# Recognizing a charged loop on toxin CcdB

A protein loop that mixes opposite charges with very small residues poses an awkward problem. Its charged groups and exposed backbone are well served by water, and a binder must replace that water with suitable partners while finding enough nonpolar surface to hold. This site on toxin CcdB from Sphingomonadales was such a loop, running from an aspartate through valine, alanine and glycine to histidine, arginine and lysine, with strands alongside.

Target sequence: MAQFDVFRLDADTMVVDVQSDFHEGLRSRLTVPVQEVDVAGHRAKTRLNPIVVMNGQNFVVMTEWAASVPDGLLRQPVGSLADHRDVIIGAFDMLLTGF

Starting antibody Fv: VH: EVQLVESGGGLIQPGGSLRLSCAASGLKLKWISLSWVRQAPGKGLEWVSVIDYDGDTYYADSVKGRFTISRDNSKNTLYLQMNSLRAEDTAVYYCARVNDAFQSWGQGTLVTVSS VL: DIQMTQSPSSLSASVGDRVTITCQASQDIDKYLNWYQQKPGKAPKLLIYDASSLHTGVPSRFSGSGSGTDFTFTISSLQPEDIATYYCQQSYDFPLTFGQGTRLEIK

Here is the predicted structure of the unmutated complex.
């Protein structure tokens, strides 16, 4: 389990683990839903809800829907968004500070 | 497996209105982006409008203010309301799914704007 | 608006020839350039997306390359069924725009 691993929680729900590996000893992980979407233009629409790519598919990061998930539910990652670290952290900066 | 079927084309006088429909099958419209692309007889392709995954709409300058794109997810149908039609709007209108590119296309419906 | 300029506007080639079509964008569009084939009386078909990625089911004789402003589409060995008009299109920003098209004929 690593920061930015992506997990499928059920048929309709995928989340990215955004909790730093420095905090790996906690019983839960902060996660953010990601939703597969079509993209018509490649410019980012907002900093809060960026578009990222995993396994050749486009996803929107639903930053404001972040939630804690028990780490026992985060098994067998389906991919990673580590390549989009800065964009995802920037979305949290926007959520937390407005910048 | 995705199928898009346009309808509602026809002959209309300048200044008139027409509503195009695009029925989708093999996919649900939520979280997808759909576009209208047109082609005047003997001419190239021209993008007209798109409704993006989040419901935001965009228009070519040539149709802005006259055309309205919309969708009804419960009916799995995309619409193009065309008002104040002009002769230069004469074209085959295609419905297309857009994800990075126009991946799936309907067969088109002809709109002719003539006196 | 991002203008897309294709060259040539038409060409003729023999079966088996290598065919090259170019597309130039009026500004940097990264890799967000797509190629379509349209046969008379039919809807366009996607061949290549993101400059170089082959769409599912498209024969390997079709290829694309480039980034930034200059893009190339190649048919490595022209077949009779490749008679069509070919279009490039940018998906970088709105309005989405197409090149003028290249009509390809077989000698």
């Amino acid at each position: 389990m690593a920061q930015f691993d992506v997990f499928r929680l059920d048929a309709d729900t995928m989340v990215v683990d955004v909790q730093s590996d420095f905090h790996e000893g906690l019983r839960s992980r902060l996660t953010v839903p990601v939703q597969e979407v079509d993209v018509a233009g490649h410019r980012a629409k907002t900093r809060l809800n960026p578009i990222v790519v995993m396994n050749g598919q486009n996803f929107v990061v639903m930053t404001e829907w972040a939630a804690s998930v028990p780490d026992g539910l985060l098994r067998q990652p389906v991919g990673s968004l580590a390549d989009h670290r800065d964009v995802i952290i920037g979305a949290f900066d926007m959520l937390l500070t407005g910048f | 497996e995705v199928q898009l079927v346009e309808s509602g084309g026809g002959l209309i006088q300048p200044g008139g209105s027409l509503r195009l429909s695009c029925a989708a099958s093999g996919l649900k419209l939520k979280w997808i982006s759909l576009s209208w692309v047109r082609q005047a007889p003997g001419k190239g392709l021209e993008w007209v409008s798109v409704i993006d995954y989040d419901g935001d709409t965009y228009y070519a300058d040539s149709v802005k203010g006259r055309f309205t794109i919309s969708r009804d997810n419960s009916k799995n149908t995309l619409y193009l309301q065309m008002n104040s039609l002009r002769a230069e709007d004469t074209a085959v209108y295609y419905c297309a799914r857009v994800n990075d590119a126009f991946q799936s296309w309907g067969q088109g419906t002809l709109v002719t704007v003539s006196s | 608006d991002i203008q897309m300029t294709q060259s040539p506007s038409s060409l003729s080639a023999s079966v088996g020839d290598r065919v090259t079509i170019t597309c130039q964008a009026s500004q940097d569009i990264d890799k967000y350039l797509n190629w379509y084939q349209q046969k008379p009386g039919k809807a366009p078909k996607l061949l290549i997306y993101d400059a170089s990625s082959l769409h599912t089911g498209v024969p390997s004789r079709f290829s694309g390359s480039g980034s930034g402003t200059d893009f190339t589409f190649t048919i490595s060995s022209l077949q009779p069924e490749d008679i069509a008009t070919y279009y490039c299109q940018q998906s970088y920003d709105f309005p989405l725009t197409f090149g003028q098209g290249t009509r390809l004929e077989i000698k």

All structures and binding effects here were model predictions, and experiments might show otherwise. Antibody residues carry the prefix HC (heavy chain) or LC (light chain) and are numbered sequentially along each chain; residues without a prefix belong to the target. Each variant was compared with its parent, the best design up to that point.

## 1. HC S33D

HC S33, in CDR-H1, hydrogen-bonded with D38, with backbone groups on both sides taking part. When it became aspartate, the modelled interface deteriorated sharply. The complex could not be placed reliably, probably because the new carboxylate would have faced that of D38. The starting design remained the parent.

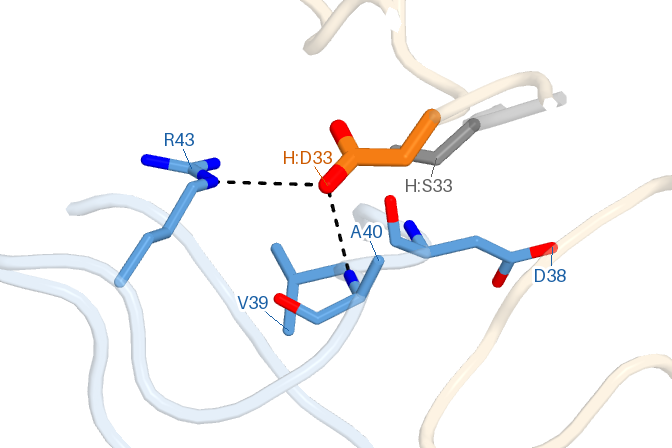
HC S33D near target D38, V39, A40 and R43, with the old side chain gray, the new one orange and target residues blue. Dashes in these pictures mark polar contacts in a single prediction; the description keeps to bonds found in a majority of the models.

## 2. HC N99E

Glutamate replaced HC N99, a CDR-H3 residue that lay against D38 and hydrogen-bonded to N58 and the V39 backbone. The calculation strongly disfavored this variant, and it was dropped. No dependable binding geometry emerged. Glutamate is longer than asparagine, cannot donate side-chain hydrogen bonds and would probably have been repelled by D38.

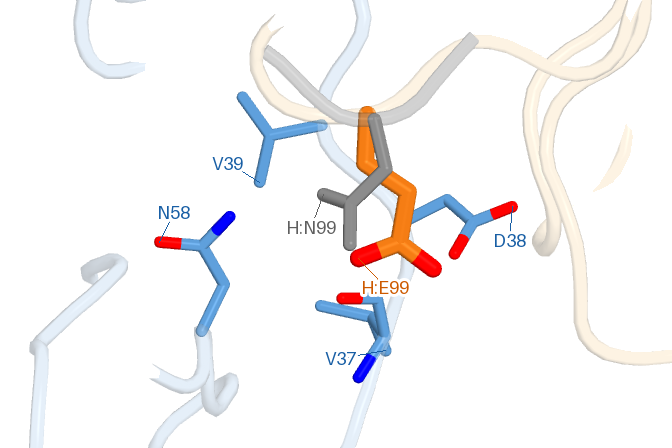
HC N99E, laid onto the parent's pose, with target V37, D38, V39 and N58.

## 3. HC N99D + LC L96F

HC N99, the neighbor of D38, V39 and N58, became aspartate, while LC L96, which only grazed A40, became phenylalanine. Predicted affinity was lower, and neither substitution was kept. HC D99 retained the hydrogen bonds but brought negative charge close to D38, and LC F96 rested against A40 and G41. Nearby hydrogen bonds rearranged, with losses at D38, H42 and N58. Repulsion was a plausible cause, although the two substitutions could not be judged separately.

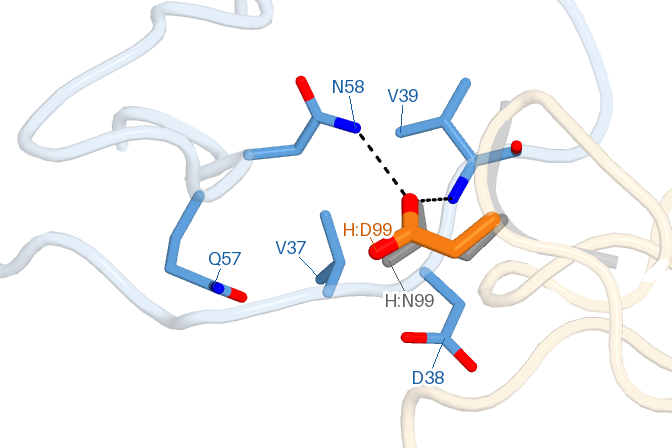
HC N99D with target V37, D38, V39, Q57 and N58.

## 4. HC D100A

HC D100 hydrogen-bonded to H42 and N58, and its backbone paired with that of V39. Shortening it to alanine left predicted affinity essentially unchanged, so the parent stood. The backbone pairing survived, while the bonds to H42 and N58 disappeared. New contacts, from HC D52 to the A40 backbone and from HC Y53 to K45, may have compensated.

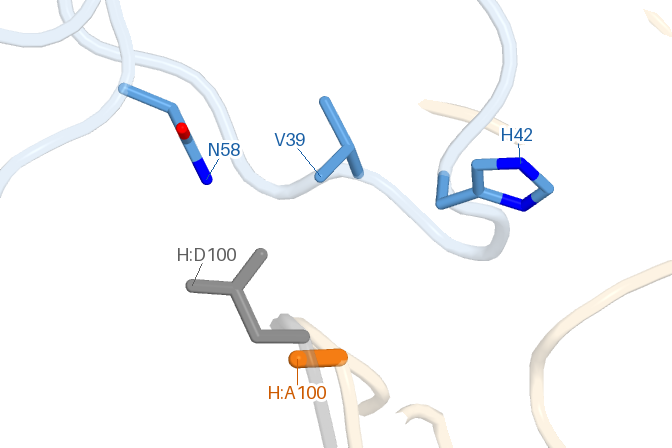
HC D100A with target V39, H42 and N58.

## 5. HC R97Y

At the base of CDR-H3, HC R97 formed a salt bridge with D38. Tyrosine in its place was heavily disfavored by the calculation and was discarded. The model found no trustworthy arrangement of the complex. A neutral ring presumably left the enclosed carboxylate of D38 without a countercharge.

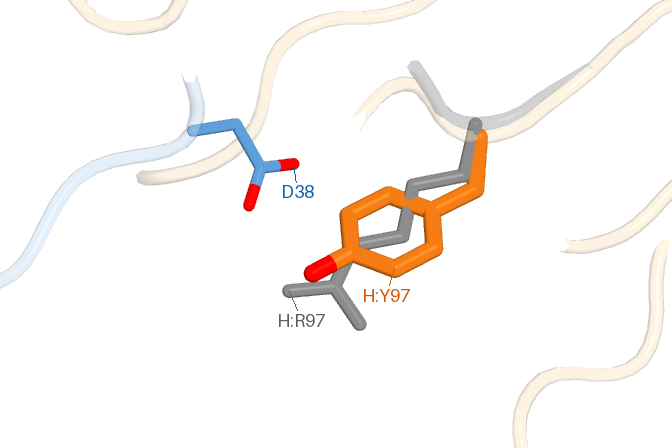
HC R97Y, laid onto the parent's pose, with target D38.

## 6. HC S33H + LC Y32D

Histidine replaced HC S33, the hydrogen-bonding partner of D38, and aspartate replaced LC Y32, which leaned on H42. Predicted affinity was far lower, and the pair was rejected. The binding geometry became uncertain. Crowding near D38 or loss of the aromatic surface beside H42 could each have been responsible.

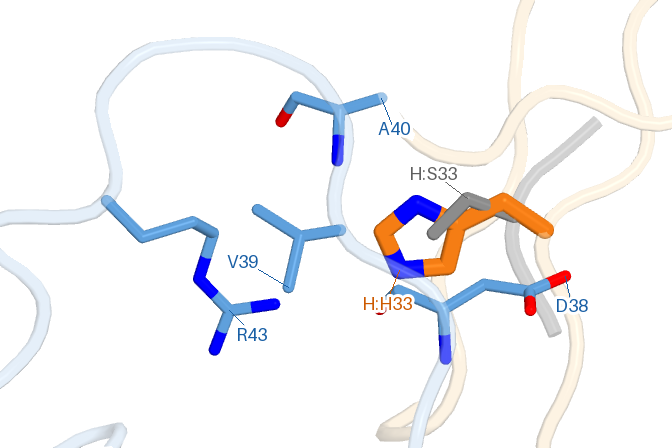
HC S33H with target D38, V39, A40 and R43.

## 7. HC Y58R

HC Y58, in CDR-H2, made only glancing contact with K45. The calculation was indifferent to arginine here, and tyrosine stayed. The arginine found no persistent partner on the target, which suggested that this position contributed little in the current parent.

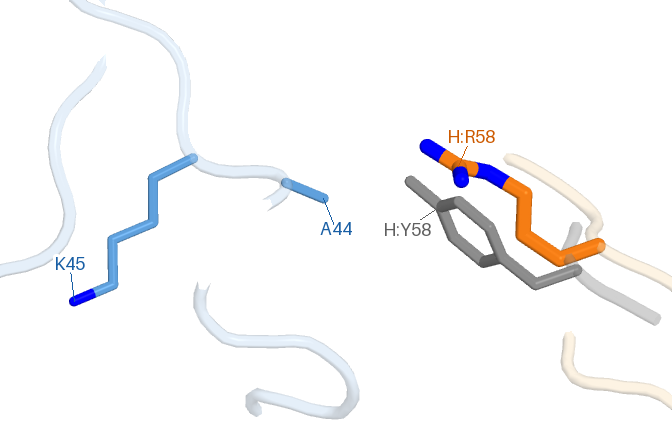
HC Y58R with target A44 and K45.

## 8. HC D52S

HC D52 lay against K45 and formed a salt bridge with it, as did its CDR-H2 neighbors HC D54 and HC D56. With serine at this position the modelled interface improved, and the variant became the parent.

HC S52 gave up the salt bridge and merely brushed A40, so direct contacts did not explain the gain. Thinning a cluster of acids may have eased repulsion, or spared the cost of stripping water from a carboxylate.

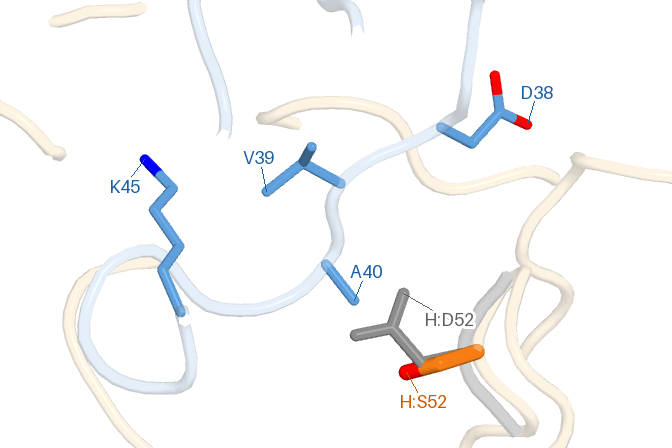
HC D52S with target D38, V39, A40 and K45.

## 9. LC F94Y

LC F94, in CDR-L3, rested against A40. Adding a hydroxyl to make tyrosine produced no appreciable change in predicted affinity, and the substitution was set aside. The ring still met A40, but the hydroxyl found no hydrogen-bonding partner on the target. Elsewhere, HC R97 lost some packing against D38.

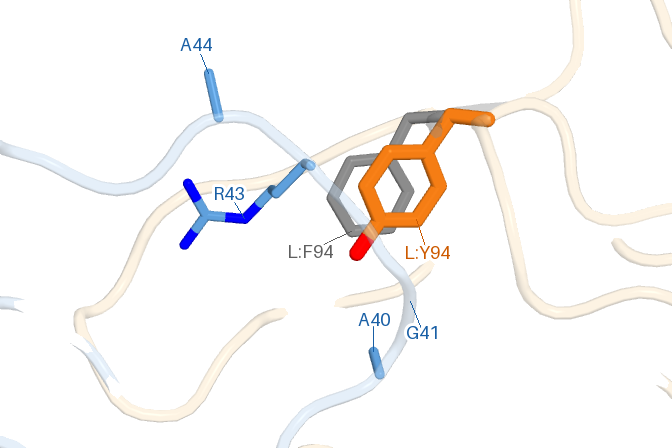
LC F94Y with target A40, G41, R43 and A44.

## 10. HC W31F + HC V98L

HC W31 covered Q35 and V37 and made a backbone hydrogen bond with D38, while HC V98 touched A40. When they became phenylalanine and leucine, respectively, the modelled interface deteriorated markedly, and the parent was retained.

Both new residues kept the same partners, and only the packing of HC S33 against D38 was lost, which hardly explained so large an effect. The smaller ring may have covered less surface, or leucine may have fitted poorly beside A40.

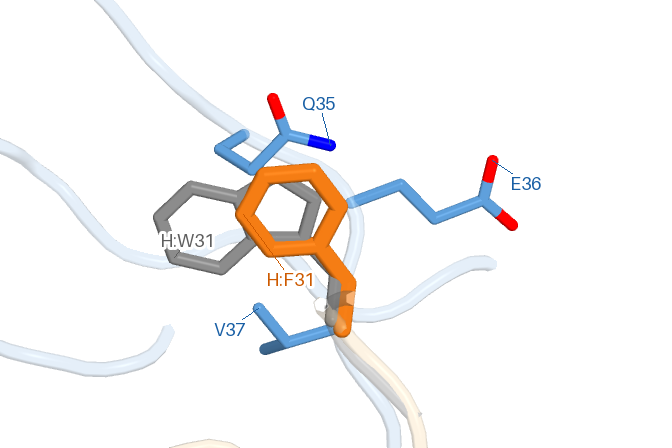
HC W31F with target Q35, E36 and V37.

## 11. LC Y92L + LC F94Y

LC Y92 lay against H42 and R43 and paired with both through backbone hydrogen bonds, while LC F94 met A40. The combination of leucine at the first position and tyrosine at the second was favored by the calculation, and both were carried forward.

LC L92 preserved the backbone bonds and the contact with R43. LC Y94 now spread over A40, G41 and A44 and hydrogen-bonded to the G41 backbone. Because LC F94Y alone had been neutral, the gain appeared to need the leucine, perhaps because it let CDR-L3 settle where the tyrosine could engage. Leucine was never tested alone.

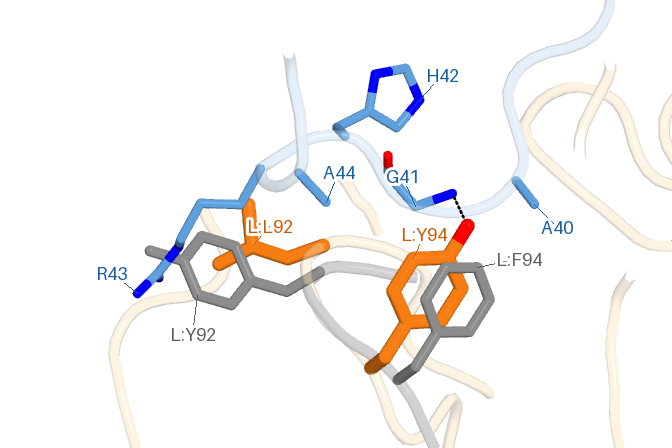
LC Y92L + LC F94Y with target A40, G41, H42, R43 and A44.

## 12. HC D100N + LC Y94R

HC D100, bonded to V39, H42 and N58, became asparagine, and LC Y94, lying over A40, G41 and A44, became arginine. Predicted affinity fell steeply, and neither substitution was adopted. No reliable model of the complex resulted. Arginine would have removed a flat ring and added positive charge near a basic stretch of the loop, but the asparagine may also have contributed.

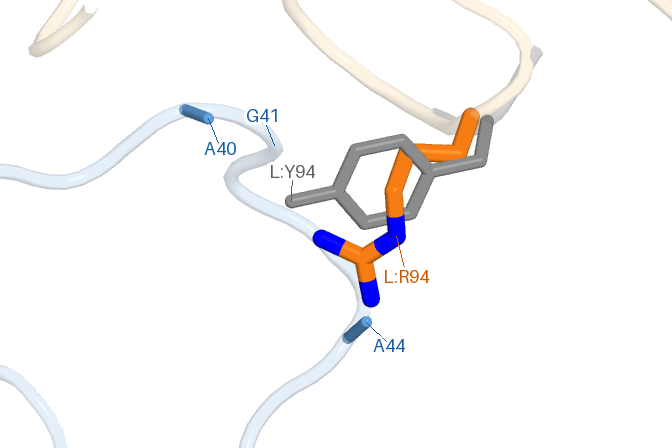
LC Y94R, laid onto the parent's pose, with target A40, G41 and A44.

## 13. HC D100S

HC D100, still bonded to H42, N58 and the V39 backbone, was changed by itself to serine. The calculation disfavored this by a wide margin, so aspartate remained.

Serine kept only the backbone pairing with V39, and HC W31 gained a contact with M62. Alanine had lost the same hydrogen bonds without penalty in an earlier parent, so their loss was not a sufficient explanation. The intervening substitutions may have made them more important, or serine itself may have been unsuitable.

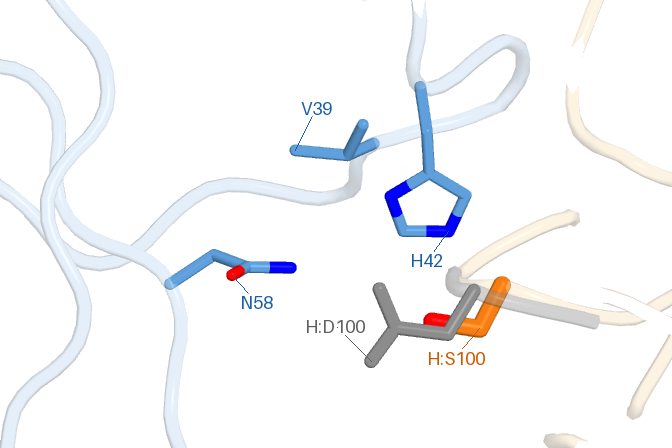
HC D100S with target V39, H42 and N58.

## 14. HC I32R

HC I32, in CDR-H1, offered a purely nonpolar surface to D38. With arginine in its place, predicted affinity was higher, and this variant took over as the parent.

HC R32 still lay against D38, but added a salt bridge to it and a hydrogen bond to the E36 backbone. A long cationic side chain probably suited this acidic end of the loop better than a hydrocarbon. Farther away, HC D54 and HC D56 regained salt bridges with K45 that had lapsed, and HC Y58 hydrogen-bonded to the same lysine.

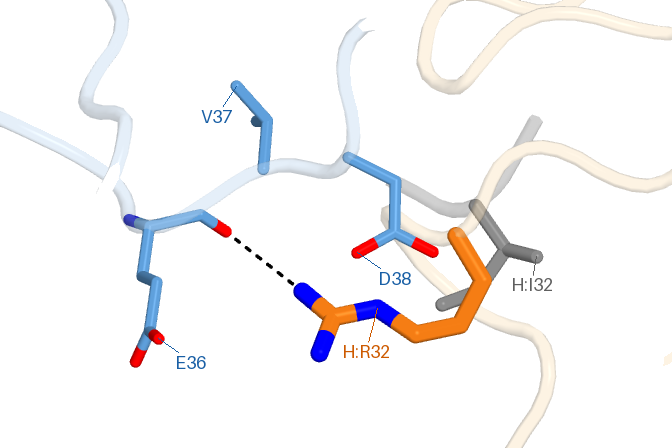
HC I32R with target E36, V37 and D38.

## 15. HC N99S

Serine replaced HC N99, which still touched D38 and linked N58 with the V39 backbone. The modelled interface deteriorated severely, and asparagine was retained.

Serine hydrogen-bonded to D38 but reached neither V39 nor N58, and the CDR-H2 bonds to K45 also vanished. Together with the acidic variants, this suggested that the position needed both the reach and the neutrality of the asparagine amide.

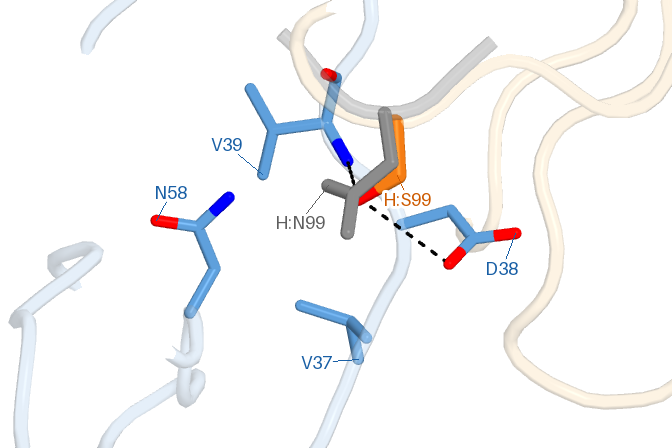
HC N99S with target V37, D38, V39 and N58.

## 16. HC Y58F

In this parent HC Y58 hydrogen-bonded to K45. Removing its hydroxyl, by substitution with phenylalanine, lowered predicted affinity, and the variant was not kept.

The ring made no lasting target contact, and the salt bridges from HC D54 and HC D56 to K45 were lost. The hydroxyl may have helped hold the flexible lysine near those acids. Arginine had been tolerated here earlier, but in a parent that lacked this hydrogen bond.

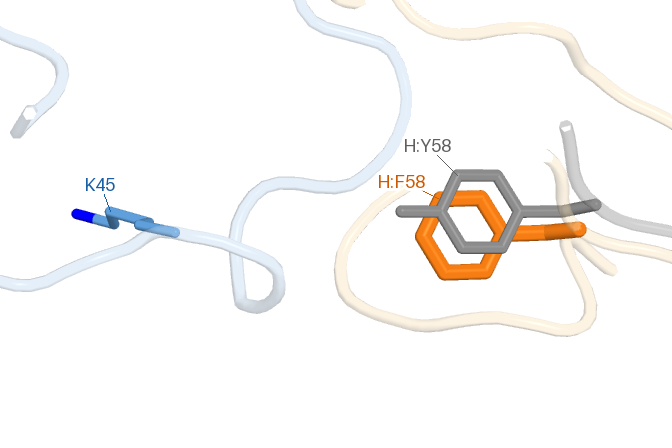
HC Y58F with target K45.

## 17. HC Y53F

HC Y53 covered a nonpolar patch formed by V37, I51 and V60. Phenylalanine was disfavored by the calculation, leaving the parent in place.

The ring kept all these partners, but K45 lost its bonds to HC D56 and HC Y58, and LC L92 lost a contact with H42. The tyrosine hydroxyl had made no evident hydrogen bond to the target, so the cause was unclear and possibly indirect.

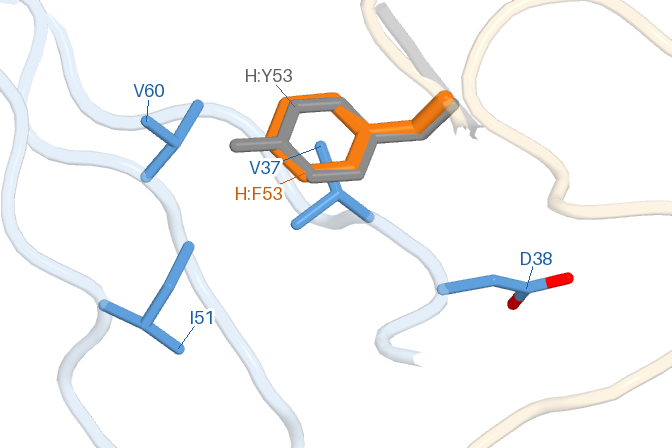
HC Y53F with target V37, D38, I51 and V60.

## What the site asked of a binder

The best design was variant 14, which carried HC I32R + HC D52S + LC Y92L + LC F94Y. Its predicted affinity was far higher than that of the starting antibody, and its interface was modelled with confidence.

Final sequence: VH: EVQLVESGGGLIQPGGSLRLSCAASGLKLKWRSLSWVRQAPGKGLEWVSVISYDGDTYYADSVKGRFTISRDNSKNTLYLQMNSLRAEDTAVYYCARVNDAFQSWGQGTLVTVSS VL: DIQMTQSPSSLSASVGDRVTITCQASQDIDKYLNWYQQKPGKAPKLLIYDASSLHTGVPSRFSGSGSGTDFTFTISSLQPEDIATYYCQQSLDYPLTFGQGTRLEIK

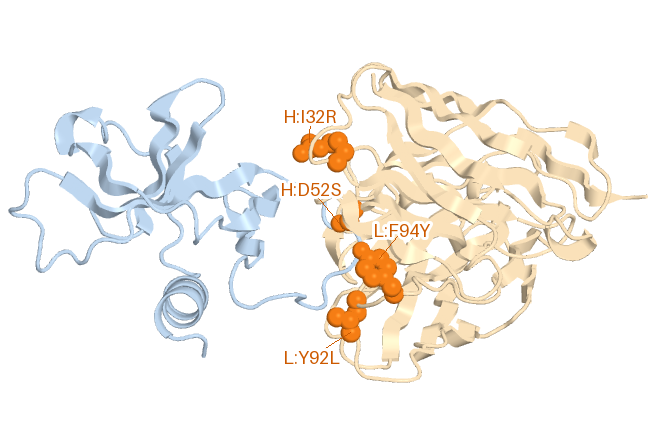
The final complex, with the target pale blue, the antibody pale orange and side chains that differ from the start shown as orange spheres.

The predictions favored surrounding D38 with positive charge and neutral hydrogen-bonding groups: arginines at HC 32 and HC 97, a small serine at HC 33, and an asparagine at HC 99 that reached V39 and N58. At K45 they favored aspartates at HC 54 and HC 56 supported by tyrosine at HC 58, with serine preferred to another acid at HC 52.

Aromatic side chains covered the flanks in the best model, with HC W31 over Q35 and V37, HC Y53 over V37, I51 and V60, and LC Y32 beside H42. Leucine at LC 92 together with tyrosine at LC 94 suited the stretch from A40 to R43, where backbone pairing and a salt bridge from LC D93 completed the fit. Aspartate remained the safest choice at HC 100.

The calculations argued against placing acids beside D38, removing its arginine partner at HC 97, shortening HC N99 or HC D100 to serine, and stripping the hydroxyls from the CDR-H2 tyrosines.